An aspartate sits on a helix in the middle of an otherwise oily patch, flanked by leucines, a valine and a phenylalanine. It marks our site on ABC-three component system middle component 7, a protein from Eubacteriales Family XII. Incertae Sedis (the sequence used may be a single domain of it). The binder is a nanobody of 124 residues. Every structure and outcome here comes from a computer model's estimate of binding, and none has been measured.

The target: MIFPNKVTSYEQSVLSKLPVIIKEIHKGELSIFTLYELTKSHFEEINEFVFALDVLFLLDVIDGIEGDYIHVEADK

The starting nanobody: QVQLVESGGGLVQAGGSLRLSCAASERISNFNVMGWFRQAPGKEREFVAAIIIVVDKTDYADSVKGRFTISRDNNKNTISLQMNSLKPEDTAVYYCAAGQSMLLSRRREFYDHWGQGTQVTVSS

Predicted starting complex, target first:
């Protein structure tokens, strides 16, 4: 996939919220549902949260999902 | 409006093979994910296989891993599902789907577009 030629204000808003998720996943292994409950006050809706997870997946911060649990690369 | 049309369903004996195809009305690179789900009578629609177009990565339900292969053909705007070693429990209506969520591609709720389905019946 080629990097997009432009970044919308929606995408800019989501990018600014990535540290909220990163902080929580560095504390330990979390289910996706627990992560959403811990961070949902920072997101307009669940789809925004899901998009943020996909961004972290593309950035290799999130390696994948196993069952309901988020798999995180070490040192990320 | 995005249209997805499945083909290739039918009746096959246990141990046989079938190849499903799904034609999209636009370029499949417009989606982040395409996949196959199935629904047997009286059951909920369940995940079968997905291909994450962006990174060209495949994922399979445990019940079909090693027997089914999802593939794509960008030139024809299609995805396919090669189904080998078919079992009676594979009997279902098979649906093609397209969406944007990569990490949650096993969850039917994150697919925006669906085909009408094609019947696969595996006789013993």
């Amino acid at each position: 996939m080629i990097f997009p030629n432009k970044v919308t204000s929606y995408e800019q808003s989501v990018l600014s919220k990535l540290p909220v998720i990163i902080k929580e996943i560095h504390k330990g292994e979390l289910s996706i549902f627990t992560l959403y409950e811990l961070t949902k006050s920072h997101f307009e809706e669940i789809n925004e949260f899901v998009f943020a997870l996909d961004v972290l997946f593309l950035l290799d911060v999130i390696d994948g999902i196993e069952g309901d649990y988020i798999h995180v690369e070490a040192d990320k | 409006q995005v249209q997805l049309v499945e083909s290739g369903g039918g009746l096959v004996q246990a141990g046989g093979s079938l190849r499903l195809s799904c034609a999209a009305s636009e370029r499949i690179s417009n989606f982040n994910v395409m996949g196959w789900f199935r629904q047997a009578p009286g059951k909920e629609r369940e995940f079968v296989a997905a291909i994450i177009i962006v990174v060209d990565k495949t994922d399979y339900a445990d019940s079909v891993k090693g027997r089914f292969t999802i593939s794509r053909d960008n030139n024809k705007n299609t995805i396919s599902l090669q189904m080998n070693s078919l079992k009676p429990e594979d009997t279902a209506v098979y649906y093609c789907a397209a969406g944007q969520s990569m990490l949650l591609s096993r969850r039917r709720e994150f697919y925006d577009h669906w085909g009408q389905g094609t019947q696969v019946t595996v006789s013993s």

Residues are numbered sequentially along each chain, with no antibody numbering scheme. The aspartate is the target's Asp54, and the nanobody meets it and its neighbours mainly through the CDR3 loop. Each round makes one or two swaps in the reference, the best design so far, and is compared with it.

## Round 1: L103F and L104I

What do L103F and L104I do to CDR3? The binder's Leu103 lies against the target's Leu53, Phe57, Ile62, Gly64 and Ile65, and its backbone hydrogen-bonds to Asp54. Next door, Leu104 touches the target's Ile32, Val50 and Ile65.

The pair is predicted to be deleterious, so the starting design remains the reference. The model finds no dependable pose for the variant. Both new residues are hydrophobic, which suggests that shape matters here too.

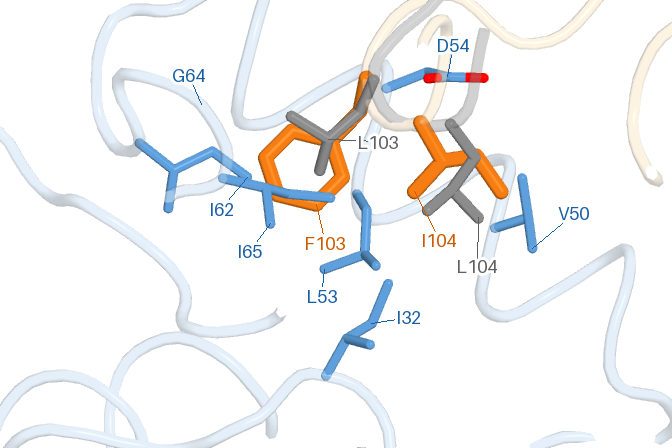
L103F and L104I near the target's Leu53, Asp54 and Ile65, with old side chains in gray, new ones in orange and target residues in blue. Throughout, dashed lines are the polar contacts of just the one model drawn; the text goes by what most predictions agree on, which may be fewer bonds.

## Round 2: V55L and M102P

How about V55L in CDR2 with M102P in CDR3? The binder's Val55 only grazes the target's Leu58. Met102 rests on the target's Asp54, Phe57 and Leu58, with a backbone hydrogen bond to Asp54.

Together they are predicted to boost binding, and this becomes the reference. Leu55 reaches both Phe57 and Leu58, while Pro102 sits on Asp54 and Phe57. Proline has no backbone NH to donate, but the binder's Ser101 now hydrogen-bonds to Asp54. Meanwhile Leu103 loses the target's Ile62, and Leu104 loses Ile32. A stiffer loop or the longer reach from CDR2 could explain the gain.

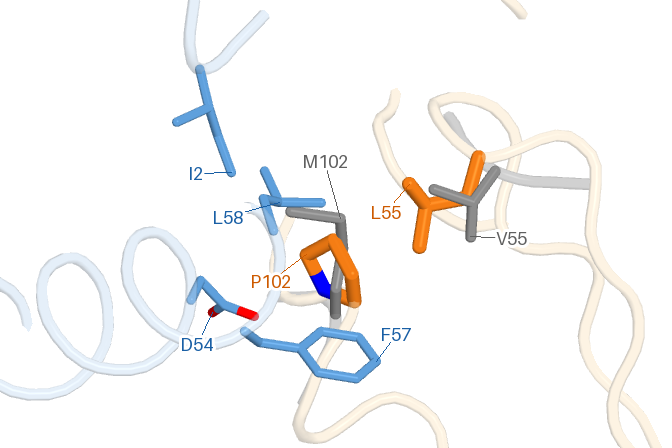
M102P and V55L beside the target's Asp54, Phe57 and Leu58.

## Round 3: L103A and L104I

What follows from L103A and L104I? The binder's Leu103 covers the target's Leu53, Phe57, Gly64 and Ile65 and keeps its backbone bond to Asp54, while Leu104 leans on Val50.

The modelled interaction gets much weaker, with no reliable pose, and both swaps are dropped. Alanine probably leaves empty much of the space that leucine fills, though the isoleucine may share the blame.

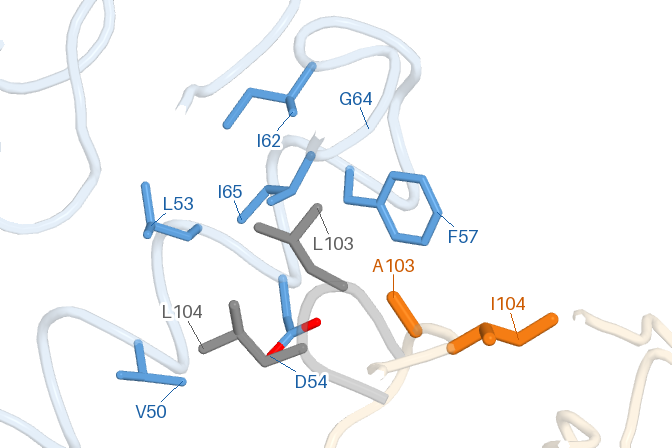
L103A and L104I laid onto the earlier design's pose, near the target's Val50, Leu53, Phe57 and Ile65.

## Round 4: I52L and L55I

What if CDR2 trades isomers, with I52L and L55I? The binder's Ile52 has no consistent contact with the target, and its Leu55 lies on the target's Phe57 and Leu58.

This is a predicted gain, and both swaps enter the reference. Leu52 now meets Phe57, whereas Ile55 only brushes Phe57 and Leu58. Leucine branches farther from the backbone than isoleucine, which may help it reach the ring, but neither swap is tested alone.

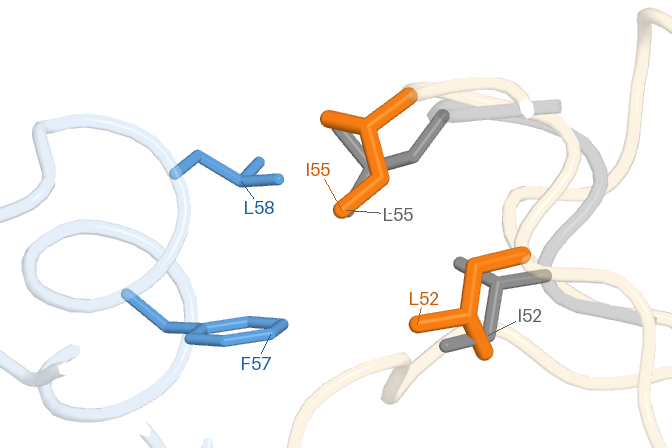
L55I and I52L next to the target's Phe57 and Leu58.

## Round 5: I55F and L103Y

How do two aromatic rings, I55F and L103Y, fare? The binder's Ile55 skims the target's Phe57 and Leu58, and Leu103 sits between the target's helix and the strand carrying Gly64 and Ile65.

By the model, the variant is far less likely to bind, and the reference stands. No convincing pose emerges. Tyrosine may be too bulky for leucine's place, although the ring at 55 could also interfere.

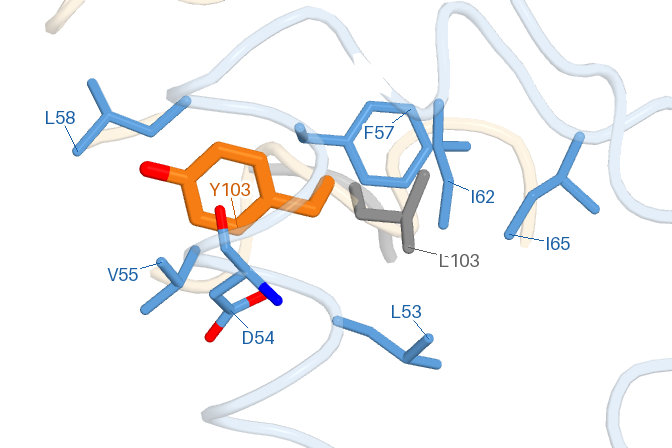
L103Y among the target's Leu53, Asp54, Phe57 and Ile65.

## Round 6: P102M

What happens when P102M alone restores the original methionine? The binder's Pro102 rests against the target's Asp54 and Phe57.

The result is a large predicted loss, so proline stays. The model can no longer place the nanobody with confidence. Since the starting design docks with methionine, the preference may depend on the changed CDR2. Proline plausibly holds CDR3 in a shape that suits this version of the interface.

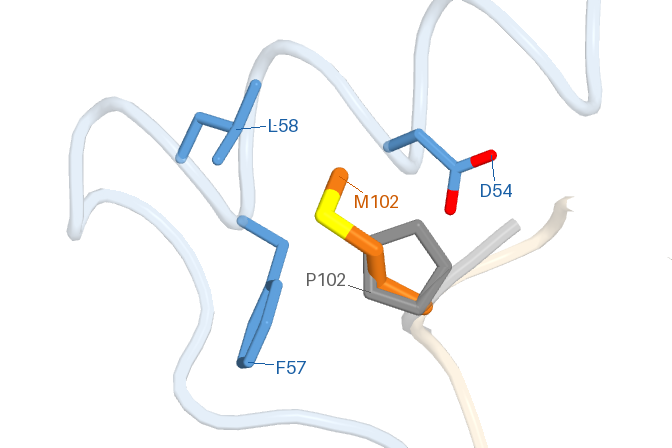
P102M beside the target's Asp54, Phe57 and Leu58.

## Round 7: S101G and L103K

What is the effect of S101G with L103K? The binder's Ser101 hydrogen-bonds to the target's Asp54, and Leu103 nestles against Leu53, Phe57 and Ile65.

The swaps are predicted to diminish binding sharply and are set aside. There is no trustworthy pose to inspect, but glycine removes the hydroxyl and loosens the loop, while lysine brings a charge to a mostly nonpolar spot. Either could be costly.

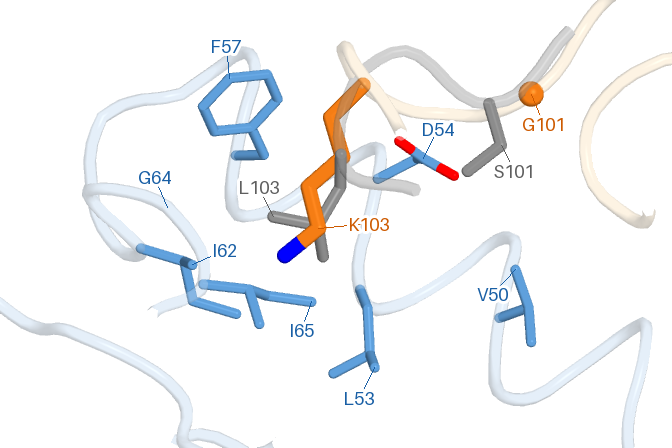
L103K and S101G laid onto the earlier design's pose, near the target's Leu53, Asp54, Phe57 and Ile65.

## Round 8: P102L and L103V

Where do P102L and L103V lead? The binder's Pro102 and Leu103 both touch the target's Phe57 and engage Asp54, and Leu103 extends to the strand.

The pair is predicted to be strongly deleterious, leaving the reference as it is. The pose becomes uncertain. Losing proline's rigidity would echo round 6, and valine may be too short to span helix and strand.

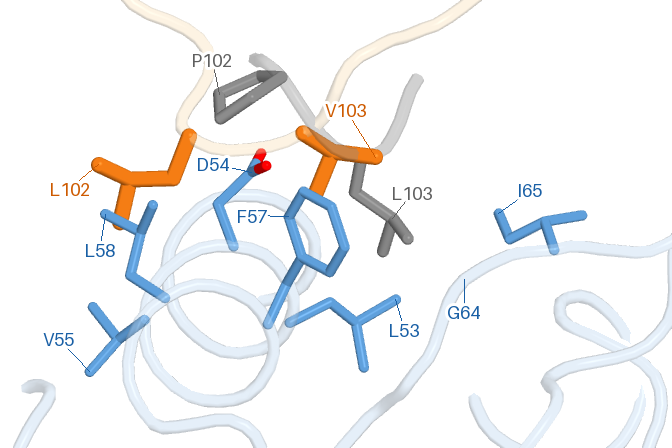
L103V and P102L laid onto the earlier design's pose, near the target's Asp54, Phe57, Leu58 and Ile65.

## Round 9: L103V and R107G

And L103V paired with R107G? The binder's Leu103 occupies its hydrophobic seat, while Arg107, farther along CDR3, forms a salt bridge with the target's Asp68.

Predicted binding falls steeply, and neither swap is kept. The model settles on no clear pose. Glycine cannot make the salt bridge and valine offers less packing surface, so there are two plausible causes.

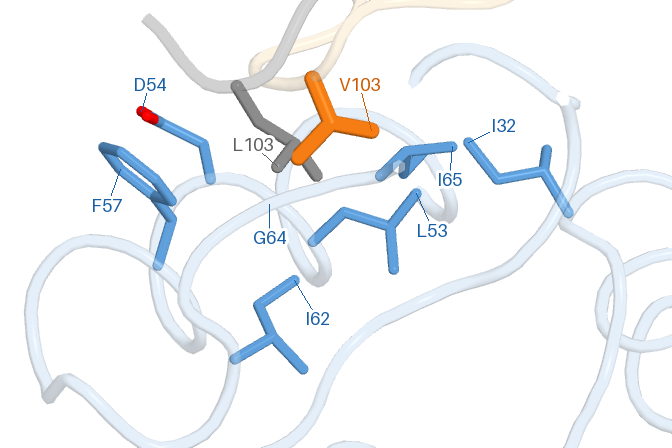
L103V near the target's Leu53, Asp54, Phe57 and Ile65.

## Round 10: L52I and L103K

What comes of L52I with L103K? The binder's Leu52 and Leu103 each lie against the target's Phe57, one from CDR2 and one from CDR3.

The modelled interaction weakens greatly and the pose is unreliable, so the reference holds. Earlier designs dock with Ile52, which makes lysine the likelier culprit. Having Asp54 nearby apparently does not offset the cost of burying a charge.

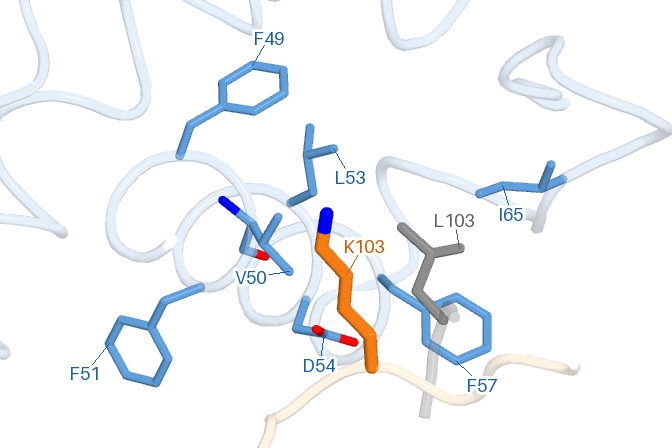
L103K laid onto the earlier design's pose, near the target's Leu53, Asp54, Phe57 and Ile65.

## Round 11: L103R and F110V

What about L103R and F110V? The binder's Leu103 covers the target's Leu53, Phe57, Gly64 and Ile65, and Phe110 rests on Val50.

The model rates this variant much less likely to bind, and it is discarded without a credible pose. Arginine probably suits the oily surface poorly, and the smaller valine may fall short of Val50.

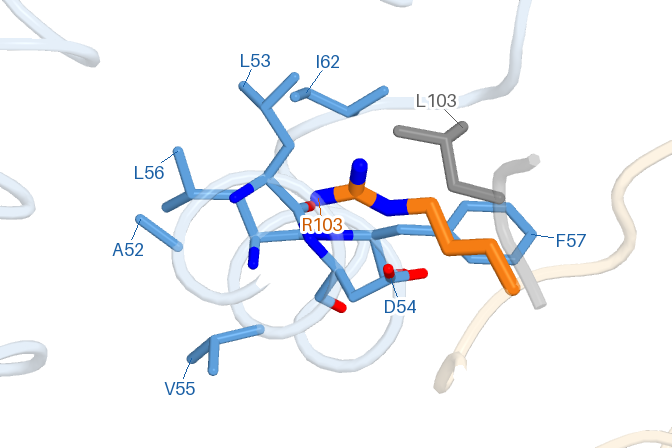
L103R laid onto the earlier design's pose, near the target's Leu53, Asp54 and Phe57.

## Round 12: L104F

What does L104F do by itself? The binder's Leu104 currently touches the target's Val50 and Ile65.

The swap is predicted to be beneficial, and it joins the reference. Phe104 keeps those partners and adds the target's Ile32 and Leu53. Elsewhere, the binder's Pro102 picks up Leu58, and Leu103 presses against Asp54. The broad ring seems to fill hydrophobic space that leucine leaves open, seating the loop more snugly.

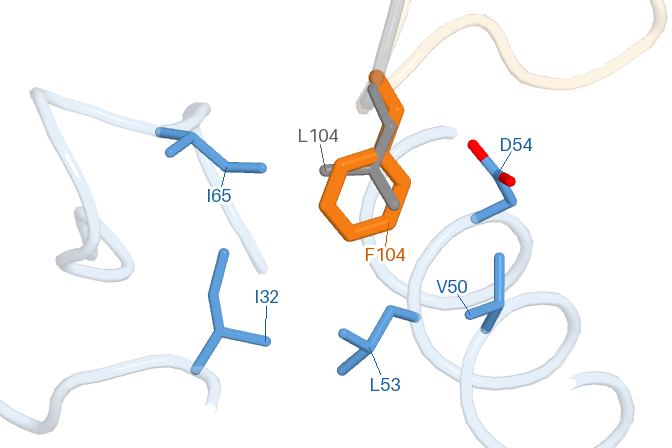
L104F among the target's Ile32, Val50, Leu53 and Ile65.

## Round 13: S101T

How does the model respond to the extra methyl group of S101T? The binder's Ser101 offers its hydroxyl to the target's Asp54.

It predicts a large loss, and serine is retained. Thr101 still touches Asp54, but the hydrogen bond is gone, and Phe104 slips away from the target's Ile32 and Leu53. The methyl probably turns the hydroxyl aside and nudges the loop out of position.

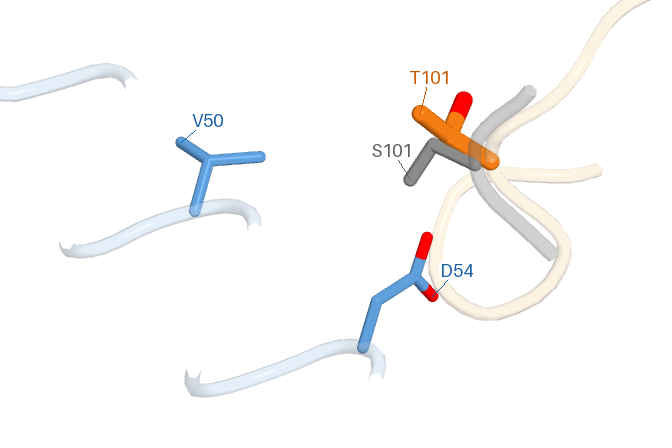
S101T beside the target's Val50 and Asp54.

## Round 14: L52Y and S101T

What if L52Y accompanies S101T? The binder's Leu52 contacts the target's Phe57, and Ser101 bonds to Asp54.

This combination is predicted to diminish binding severely, and the reference is unchanged. No firm pose is found. Threonine alone already brings a large predicted loss, so we learn little about tyrosine at 52.

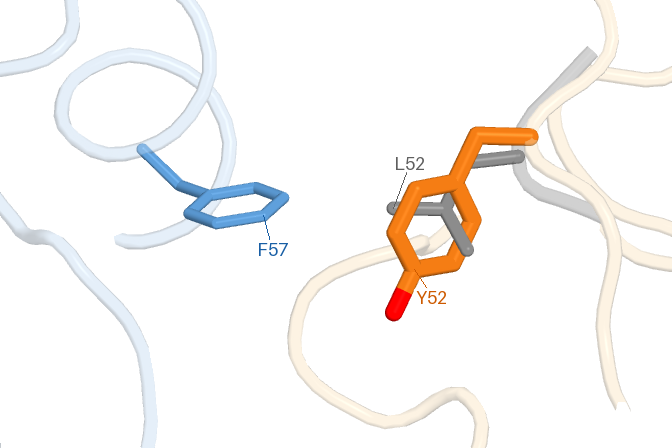
L52Y laid onto the earlier design's pose, next to the target's Phe57.

## Round 15: S101I and P102F

How do the larger side chains of S101I and P102F fare? The binder's Ser101 bonds to the target's Asp54, and Pro102 lies across Asp54, Phe57 and Leu58.

The modelled interaction is far weaker, with no well-defined pose, and the swaps go no further. Isoleucine has no hydroxyl for Asp54, and phenylalanine lacks proline's constraint on the backbone. Both explanations fit the earlier single swaps.

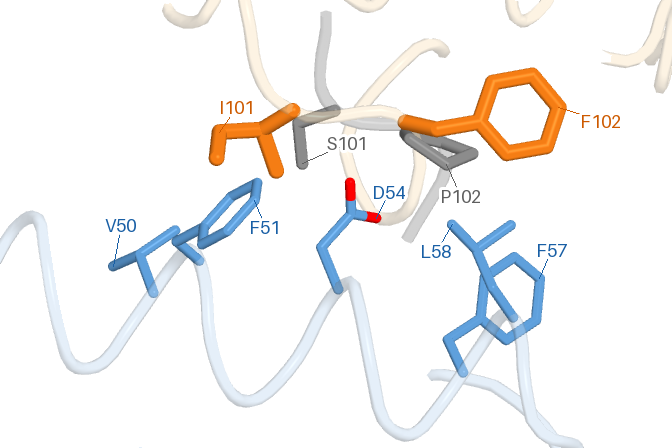
P102F and S101I near the target's Asp54, Phe57 and Leu58.

## Round 16: N32G

What does N32G change in CDR1? The binder's Asn32 touches the target's Ile2, near the start of that chain.

The swap is predicted to be about neutral, so the reference keeps asparagine. Gly32 makes no lasting contact with the target, which suggests that the Ile2 contact contributes little.

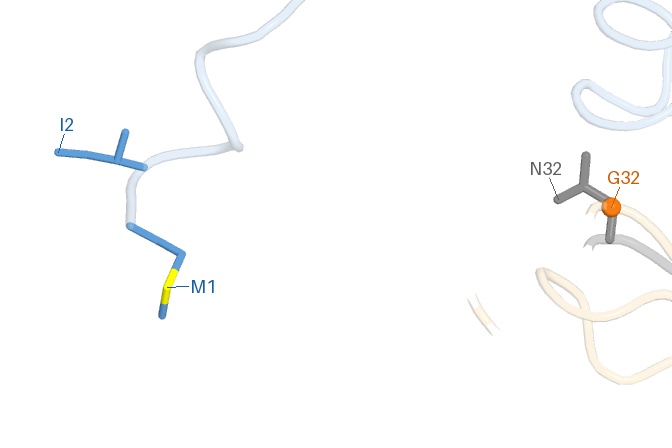
N32G near the target's Met1 and Ile2.

## What the target wants

The best design is the one from round 12, carrying I52L, V55I, M102P and L104F relative to the start. It is predicted to bind far better than the starting nanobody, though the model is only moderately confident in the interface.

Its sequence: QVQLVESGGGLVQAGGSLRLSCAASERISNFNVMGWFRQAPGKEREFVAAILIVIDKTDYADSVKGRFTISRDNNKNTISLQMNSLKPEDTAVYYCAAGQSPLFSRRREFYDHWGQGTQVTVSS

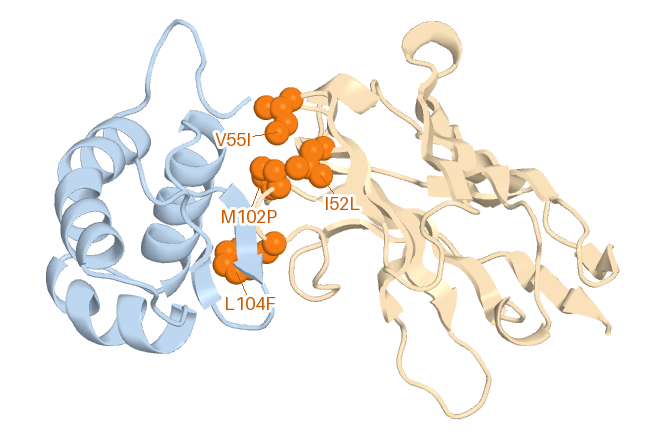
The whole final complex, with the target in pale blue, the binder in pale orange and side chains that differ from the start as orange spheres.

The predictions favor an interface carried by binder positions 101 to 104. They favor a small serine at 101 to hydrogen-bond with the target's Asp54, a rigid proline at 102 over Asp54, Phe57 and Leu58, and a phenylalanine at 104 to cover Ile32, Val50, Leu53 and Ile65. At 103 they favor leucine, bridging helix and strand while its backbone bonds to Asp54. Every variant with a smaller, aromatic or charged residue there is a predicted loss, although each also carries a second swap.

Around that core, the binder's Leu52 on the target's Phe57, Arg107 at Asp68 and the Gly67 backbone, and Phe110 on Val50 look worth keeping, though none is tested alone. The binder's position 32 appears tolerant. By these predictions, the things to avoid are branching at 101, giving up the proline at 102, and putting a charge or a different shape in place of Leu103.